# A helical minibinder on the aromatic face of PlyP35

The surface that this binder covered on PlyP35, a protein from Listeria phage P35, was a patch of aromatic side chains carried on strands and bordered by loops. The binder was a 68-residue miniprotein with four helices. Nothing here was measured: every structure and every effect on binding came from a model that predicts structures.

Target sequence: HMMENINIVIKDVGYFQDKPQFLNSKSVRQWKHGTKVKLTKHNSHWYTGVVKDGNKSVRGYIYHSMAKVTSKNSDGSVNATINAHAFCWDNKKLNGGDFINLKRGFKGITHPASDGFYPLYFASRKKTFYIPRYMFDIKG

Starting binder sequence: NSKKLYRKATSEERSDKLVSLGLLYNGFEFAGNKKMADIAKKQMKDIKSVAKELGDTETYKLAKDLIS

Computed backbone of the complex, before any changes:
């Protein structure tokens, strides 16, 4: 009957990969929501850009859905802001179930979880979804 | 089993889940959660396998572009 309530606020970050792929690549930069970046379209899936890493420049790749284009430059590059999404799934196995995109700033109540997936009940769906720890901050 | 669920999905559903899993994989890897990263990776590979099995060319090409 007793569950510890944990107030949460959704956060999300963009990942800048060293290769234009999800697997067998490394995140060279983590960007918070709203970060302004200058990018060039690499292909239909990835934007590419250059950022400073200490005293050197590093080229990286960001999946297109994580960048919101704000303007286009005459040389074909784009100015964009980081607009990553948080997700929750209706199961802990990450299989073919449903998911919900959650916007940054969404507030919810969850409970302690030992397996890395935290429950979020959605009354409108009459269903519990699960969200990874890294996608939220604990409040209050 | 997860492949059974992916066989029943539409091509668009498989593609959407593939991308979502890729983004989750990046997050779990960055956070150091190898267990959950490995689960996400397996699910991505299962979607690729099912897409090939079913002749879902759009999802299969996407998987080749994004995960290998």
């Amino acid at each position: 009957h007793m569950m510890e309530n944990i107030n949460i606020v959704i956060k999300d970050v963009g990942y800048f990969q060293d290769k234009p792929q999800f697997l067998n690549s490394k995140s060279v930069r983590q960007w918070k929501h709203g970060t302004k970046v200058k990018l060039t379209k690499h292909n239909s899936h990835w934007y590419t850009g250059v950022v400073k890493d200490g005293n050197k420049s590093v080229r990286g790749y960001i999946y297109h859905s994580m960048a919101k284009v704000t303007s286009k430059n005459s040389d074909g590059s784009v100015n964009a802001t980081i607009n990553a999404h948080a997700f929750c799934w209706d199961n802990k196995k990450l299989n073919g179930g449903d998911f919900i995109n959650l916007k940054r700033g969404f507030k919810g109540i969850t409970h302690p979880a030992s397996d890395g997936f935290y429950p979020l009940y959605f009354a409108s769906r009459k269903k519990t979804f699960y969200i990874p720890r890294y996608m939220f901050d604990i409040k209050g | 089993n997860s492949k059974k669920l992916y066989r029943k999905a539409t091509s668009e559903e498989r593609s959407d889940k593939l991308v979502s899993l890729g983004l989750l994989y990046n997050g779990f890897e960055f956070a150091g959660n190898k267990k959950m990263a490995d689960i996400a990776k397996k699910q991505m590979k299962d979607i690729k396998s099912v897409a090939k099995e079913l002749g879902d060319t759009e999802t299969y090409k996407l998987a080749k572009d994004l995960i290998s």

In the starting model, the binder's second helix lay across the middle of the patch, against target Tyr15, Phe22, Tyr63, Phe87, Trp89 and Tyr134. The first and third helices met the target loop around Leu94, with the third also reaching target Phe117 and Leu23. The fourth helix rested on target Phe22 and His45.

## The rim of the site

The first design, Met36Gln, was predicted to stabilize the complex relative to the start. Met36, on the binder's third helix, had leaned against target Phe117. Glutamine kept that contact and added a hydrogen bond to the backbone of target Asp115. The two side chains have a similar reach, but the amide can pair with an exposed loop backbone, which probably explained the gain. This became the best design so far, and Gln36 was carried forward.

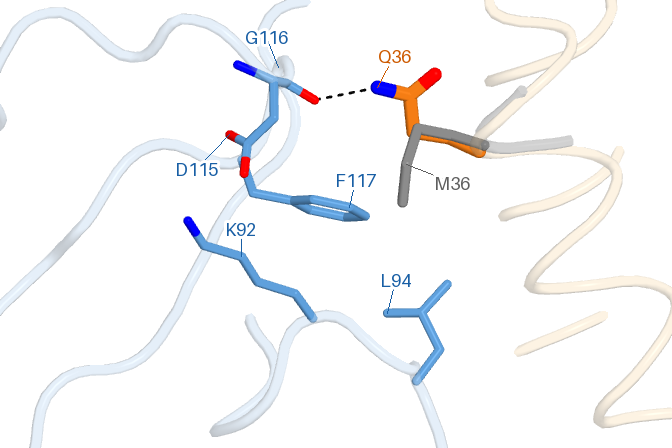
Met36Gln, with the old side chain in gray, the new one in orange, and target residues including Asp115, Gly116 and Phe117 in blue. These views use one predicted model apiece and draw its polar contacts as dashes; the text goes by what most predictions agree on, which may be fewer bonds.

Met44Val + Leu66Val left predicted stability about the same. Met44 on the binder's third helix had touched target Phe22 and Leu23, whereas valine only grazed the latter. On the fourth helix, Val66 kept its contacts with target Phe22 and His45 and its main-chain hydrogen bond to Phe22, but fell short of Trp46 and Tyr63. A new main-chain hydrogen bond between binder Ile67 and target Leu23 may have offset the lost packing. The pair was not adopted.

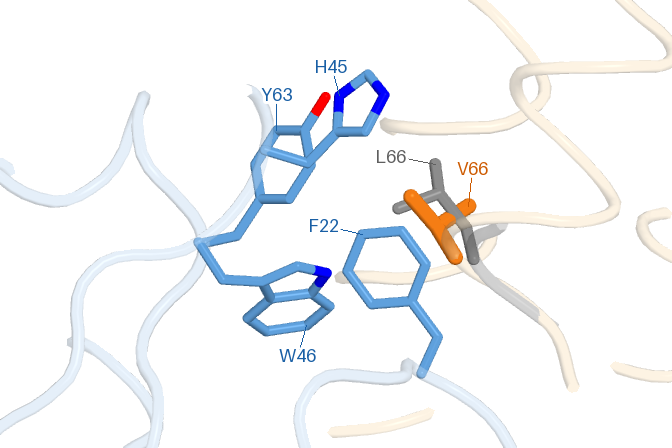
Leu66Val beside target Phe22, His45, Trp46 and Tyr63.

Gln43Asn + Ile67Leu gave a predicted gain. Binder Gln43, on the third helix, had rested against target Leu94 and Asn95. The shorter asparagine stayed against Asn95 and hydrogen-bonded to the backbone of target Lys93. In the binder's tail, Leu67 touched target Leu23 as isoleucine had. The new hydrogen bond was a plausible cause, although the two substitutions were not separated. Both joined Gln36 in the best design so far.

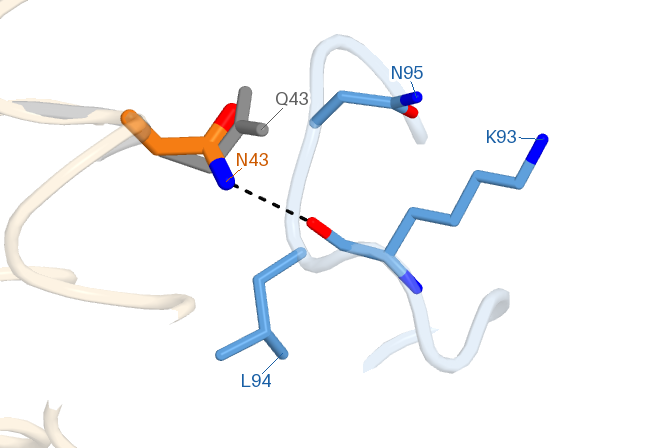
Gln43Asn beside target Lys93, Leu94 and Asn95.

## The second helix and the target's Leu94 loop

Lys17Leu + Val19Ile, both on the second helix, was computed to be strongly unfavorable. Binder Lys17 had lain along target Trp89 and Gly96 and hydrogen-bonded to the backbone of Gly97, a role that suits a long aliphatic chain with a polar tip. Leucine traded all of that for contact with target Phe99, while Ile19 kept valine's contact with target Tyr63. Binder Tyr6 and Gln36 also lost their hydrogen bonds to the backbone of target Leu94 and Asp115, respectively. The contacts pointed toward position 17, without excluding a cost at 19.

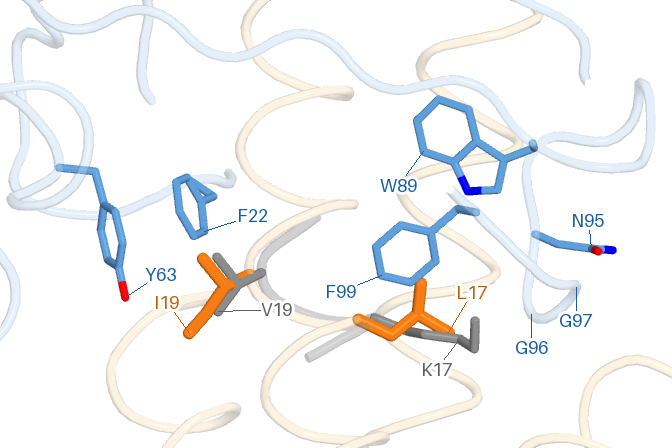
Lys17Leu + Val19Ile with target residues including Tyr63, Trp89, Gly96, Gly97 and Phe99.

With Gly27Ala + Leu67Ile, the predicted loss was large. Gly27 on the binder's second helix had only brushed target Tyr15 and Tyr134, and alanine made fuller contact with Tyr15. Ile67 still met target Leu23. Farther away, binder Tyr6, Gln36 and Asn43 all lost their hydrogen bonds to the target backbone. The added methyl may have nudged the binder out of position, but this pair alone could not establish that.

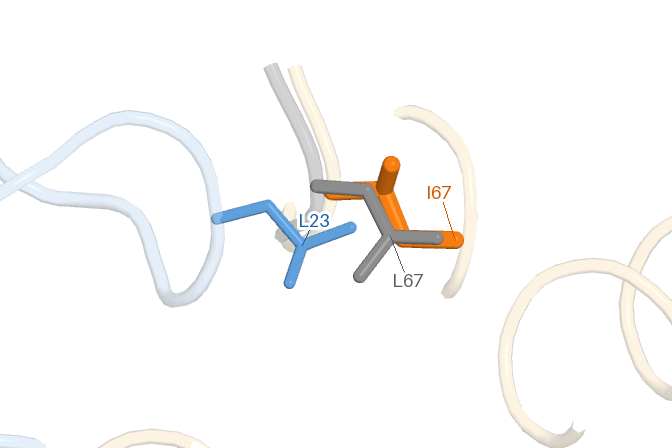
Leu67Ile next to target Leu23.

Lys17Tyr + Asn43Gln + Leu67Ile was predicted to destabilize the complex. Tyrosine gave up the bond to target Gly97 but hydrogen-bonded to Trp89 and to the backbone of Leu94 and Asn95. Binder Gln43 retained the bond to target Lys93, so that interaction was not unique to asparagine, and Ile67 stayed on target Leu23. However, binder Tyr6 lost its bond to target Leu94, and binder Leu21 and Phe28 came away from target Trp89 and Phe117, respectively. The new ring may have made its contacts at the expense of its neighbors.

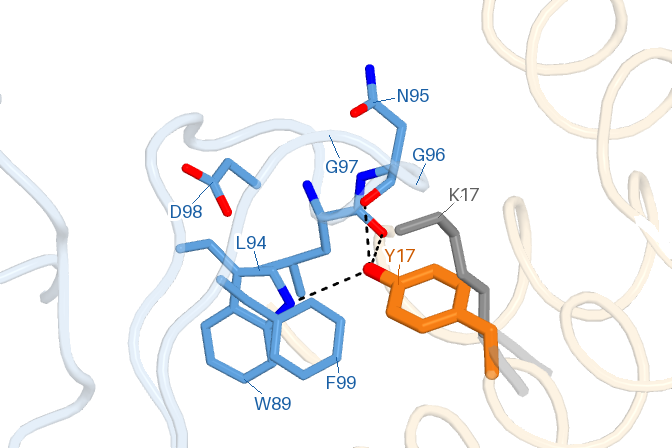
Lys17Tyr with target Trp89 and the stretch from Leu94 to Phe99.

Leu5Phe was computed to be roughly neutral and was not kept. From the binder's first helix, both side chains lay against target Asn95 and Gly96. That stretch of loop offered little hydrophobic surface, so a larger ring presumably had nothing more to bury.

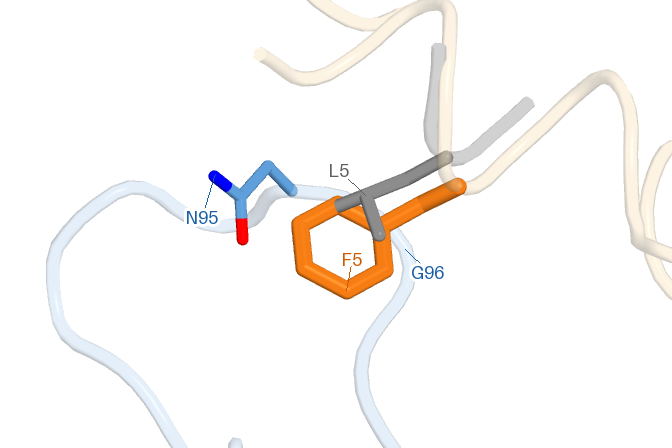
Leu5Phe against target Asn95 and Gly96.

## The aromatic floor

Ser20Asp + Leu23Ile + Lys41Ile brought a large predicted loss. On the binder's second helix, Ser20 had sat against target Phe87 and Trp89, and Leu23 against target Phe22, Tyr63 and Met66. Lys41 on the third helix had touched the target's own Leu23. The variant could not be placed reliably, leaving no new contacts to interpret. Burying a carboxylate against aromatic rings is generally costly, and a β-branched residue at 23 might have fitted poorly, but neither idea was tested alone.

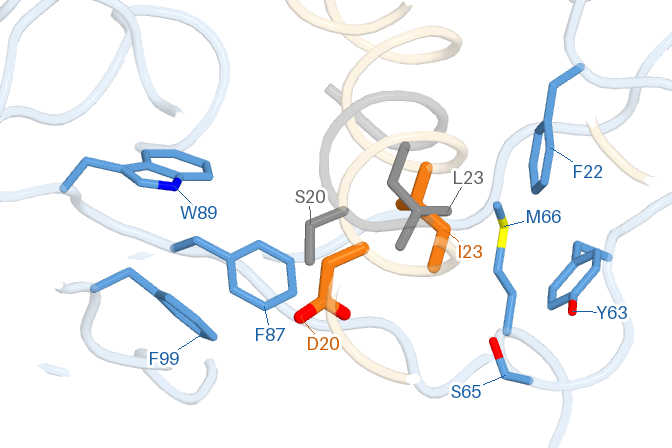
Ser20Asp + Leu23Ile with target residues including Phe22, Tyr63, Met66, Phe87 and Trp89.

Lys17Leu + Leu23His + Phe30Glu was predicted to destabilize the complex severely, and its binding mode was also uncertain. It removed the lysine that had bonded to target Gly97 and put a polar ring where binder Leu23 had met hydrophobic side chains. It also replaced binder Phe30, which had covered target Tyr15, Ser27 and Gln30, with a charged residue. Any of these could have contributed.

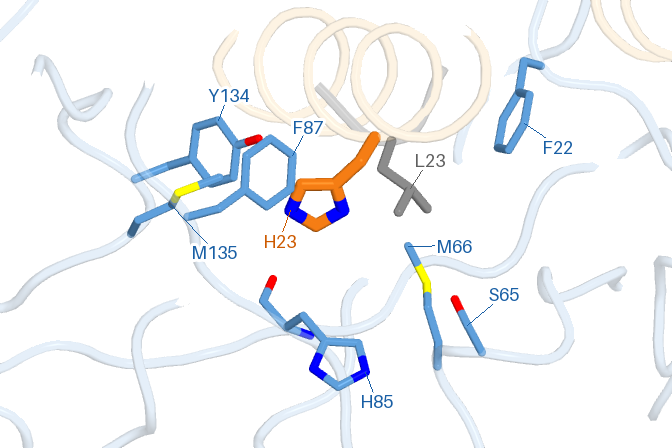
Leu23His, laid onto the earlier design's pose, with target residues including Phe22, Met66, Phe87 and Met135.

Gly27Ala + Asn43Lys + Leu66Val was computed to be unfavorable. Alanine pressed against target Tyr15 and Tyr134, lysine bonded to target Asn95 in place of the Lys93 backbone, and valine again failed to reach target Trp46 and Tyr63. Binder Tyr6 lost its hold on target Leu94 and Asn95. Since Val66 had been tolerated in an earlier pair, positions 27 and 43 were the likelier sources of the loss.

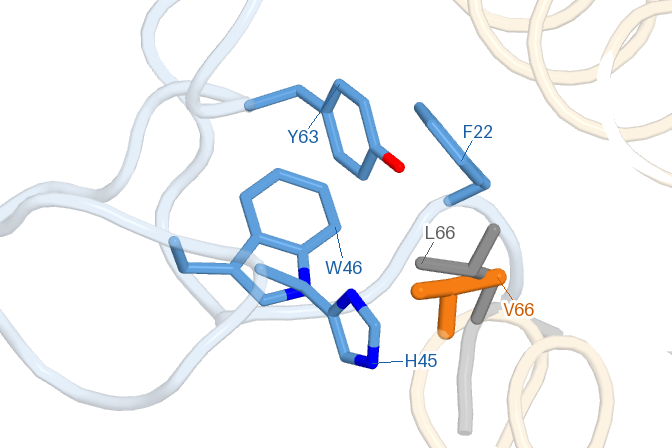
Leu66Val among target Phe22, His45, Trp46 and Tyr63.

The single substitution Leu21Met produced a large predicted loss. From the second helix, binder Leu21 had bridged target Trp89 and Leu94, whereas methionine touched only Leu94. Binder Lys17 also left target Trp89, and binder Tyr6 lost its hydrogen bond to the loop. Leucine's branched shape apparently organized this corner in a way that a flexible chain of similar size did not.

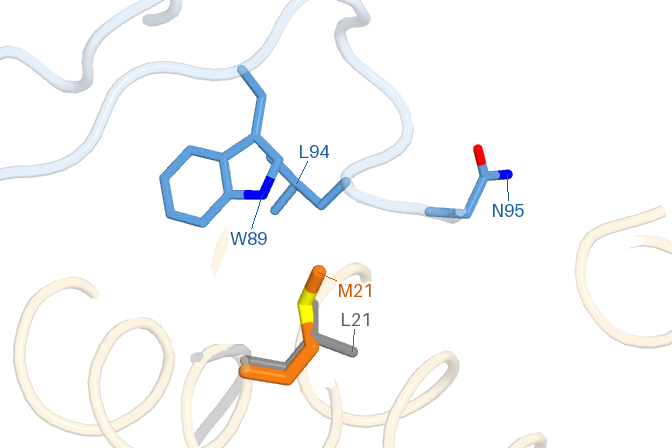
Leu21Met with target Trp89, Leu94 and Asn95.

Gly22Leu was computed to be highly unfavorable. The glycine, midway along the binder's second helix, had made only glancing contact with target Phe22, and with leucine there the model found no dependable arrangement of the complex. Most likely there was no room for a bulky side chain, either against the target or within the binder itself.

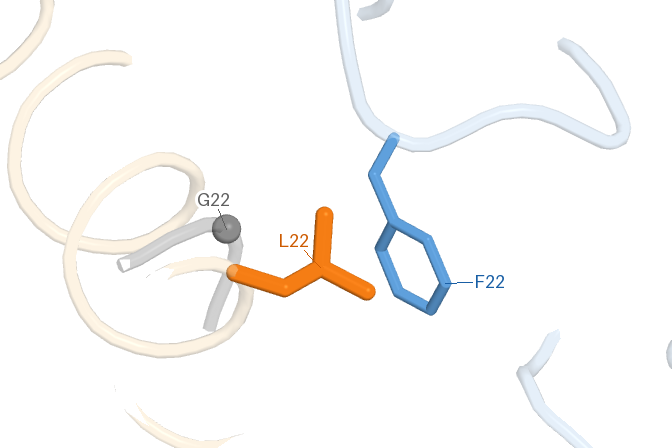
Binder Gly22Leu beside target Phe22.

Gly27Val was predicted to destabilize the complex greatly. Valine reached target Tyr15, Tyr134 and Met135, but its neighbors came loose: binder Asn26 left target Gln17, binder Phe28 left target Tyr134, and binder Phe30 left target Ser27. Together with the alanine designs, this suggested that glycine let the helix settle close to the tyrosines, and that a side chain acted as a wedge.

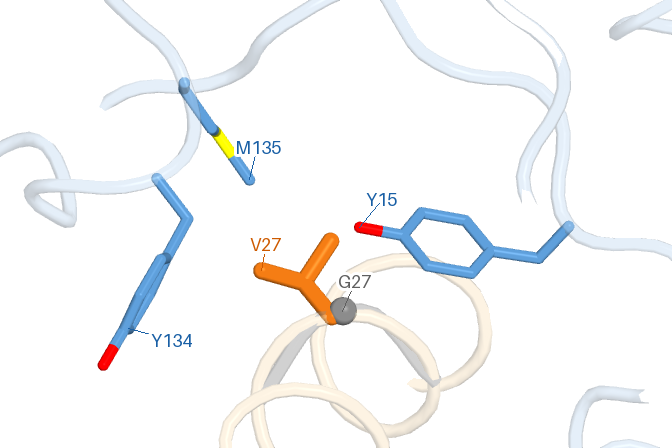
Gly27Val facing target Tyr15, Tyr134 and Met135.

## Around the target's Phe22 loop and His45

For Leu23Met + Leu66Val + Ser68Asn, the computed effect was favorable. Binder Met23 kept leucine's contacts with target Tyr63 and Met66 and exchanged Phe22 for Phe87, remaining hydrophobic among hydrophobic partners. Val66 lost target Trp46 and Tyr63 but preserved the main-chain bond to Phe22. At the binder's C terminus, Asn68 lay against target Gln21, and its backbone bonded to target Asn24, where serine's had bonded to Gln21.

Binder Leu67 also gained a main-chain hydrogen bond with target Leu23, and binder Leu24 reached target Pro132, although binder Phe28 left target Tyr134. A better fit in the center, closer pairing of the tail with the loop, or both could have been responsible. All three substitutions were carried into the best design so far.

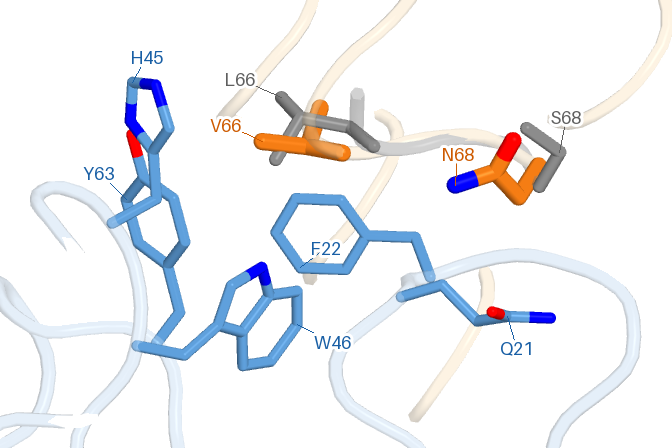
Leu66Val + Ser68Asn with target Gln21, Phe22, His45, Trp46 and Tyr63.

Asn26Asp + Phe30Val, toward the end of the second helix, resulted in a predicted loss. Aspartate stayed against target Tyr15 and Gln17 but lost the hydrogen bond to the Phe22 backbone, probably because a carboxylate lacks asparagine's donor group. The smaller Val30 kept target Tyr15 and Gln30 but not Ser27. Binder Leu67 also lost its main-chain bond, and new hydrogen bonds from binder Leu24 to target Tyr134 and from binder Asn68 to target Gln21 evidently did not compensate.

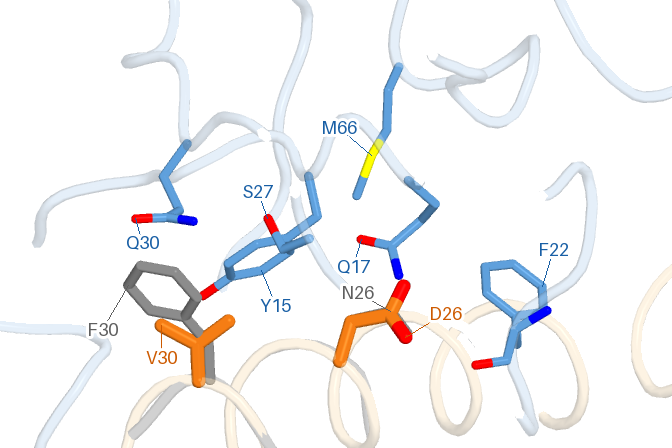
Asn26Asp + Phe30Val with target residues including Tyr15, Gln17, Phe22, Ser27 and Gln30.

Gly27Ala + Asn43Lys + Asp65Lys was computed to be strongly unfavorable. Alanine again pressed on target Tyr15 and Tyr134. Binder Asn43 had by then been bonding to the backbone of both target Lys93 and Leu94, and lysine kept only the Leu94 bond. On the fourth helix, Lys65 touched target His45 without the hydrogen bond that aspartate had made. Binder Gln36 also lost its bond to target Asp115. Crowding and lost polar contacts may both have mattered, but their shares could not be separated.

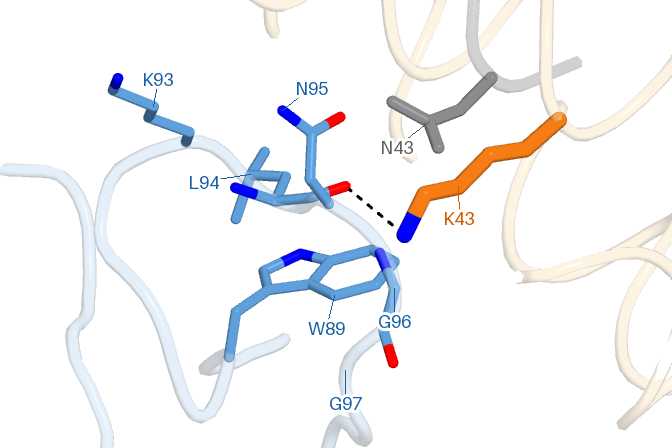
Asn43Lys with target Trp89 and the loop from Lys93 to Gly97.

## The interface as a whole

The best design overall was Leu23Met + Met36Gln + Gln43Asn + Leu66Val + Ile67Leu + Ser68Asn. It represented a large predicted gain over the start, and its interface was modelled with confidence.

Final binder sequence: NSKKLYRKATSEERSDKLVSLGMLYNGFEFAGNKKQADIAKKNMKDIKSVAKELGDTETYKLAKDVLN

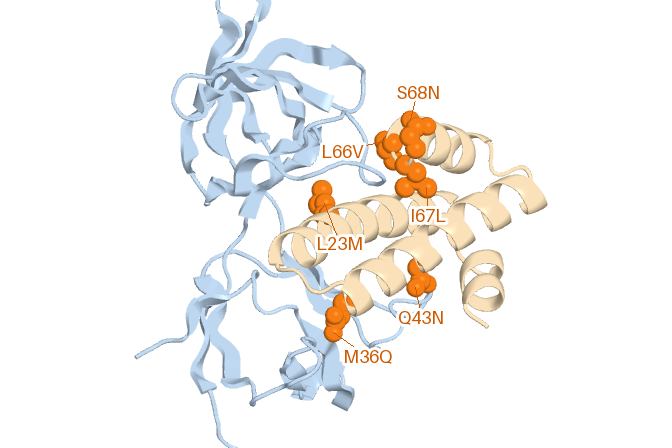
The whole final complex, with the target in pale blue, the binder in pale orange, and side chains that differ from the start as orange spheres.

The predictions favored a binder whose second helix sat closely on the aromatic floor. That meant leucine at binder position 21, methionine or leucine at 23, and glycine at 22 and 27. Binder Leu24, Phe28 and Phe30 supplied further hydrophobic cover and Ser20 fitted against the rings, although none of these was varied alone.

Around that center, the predictions favored hydrogen bonds to the backbone of the target's loops, from the side chains of binder Tyr6, Lys17, Asn26, Gln36 and Asn43 and from the main chain of residues 66 to 68. Gln36 had the most direct support, while the Tyr6 bond repeatedly disappeared in unfavorable designs. Binder position 5 tolerated a larger hydrophobic residue, and 44 and 66 together tolerated smaller ones.

The predictions argued most clearly against bulk at the two glycines and methionine at binder position 21. From combined substitutions only, they also disfavored replacing Lys17 or Phe30, placing aspartate at 20 or 26, using histidine or isoleucine at 23, and putting lysine at 43 or 65. On this surface they favored added contacts that left the central helix seated and the hydrogen bonds to the surrounding loops in place.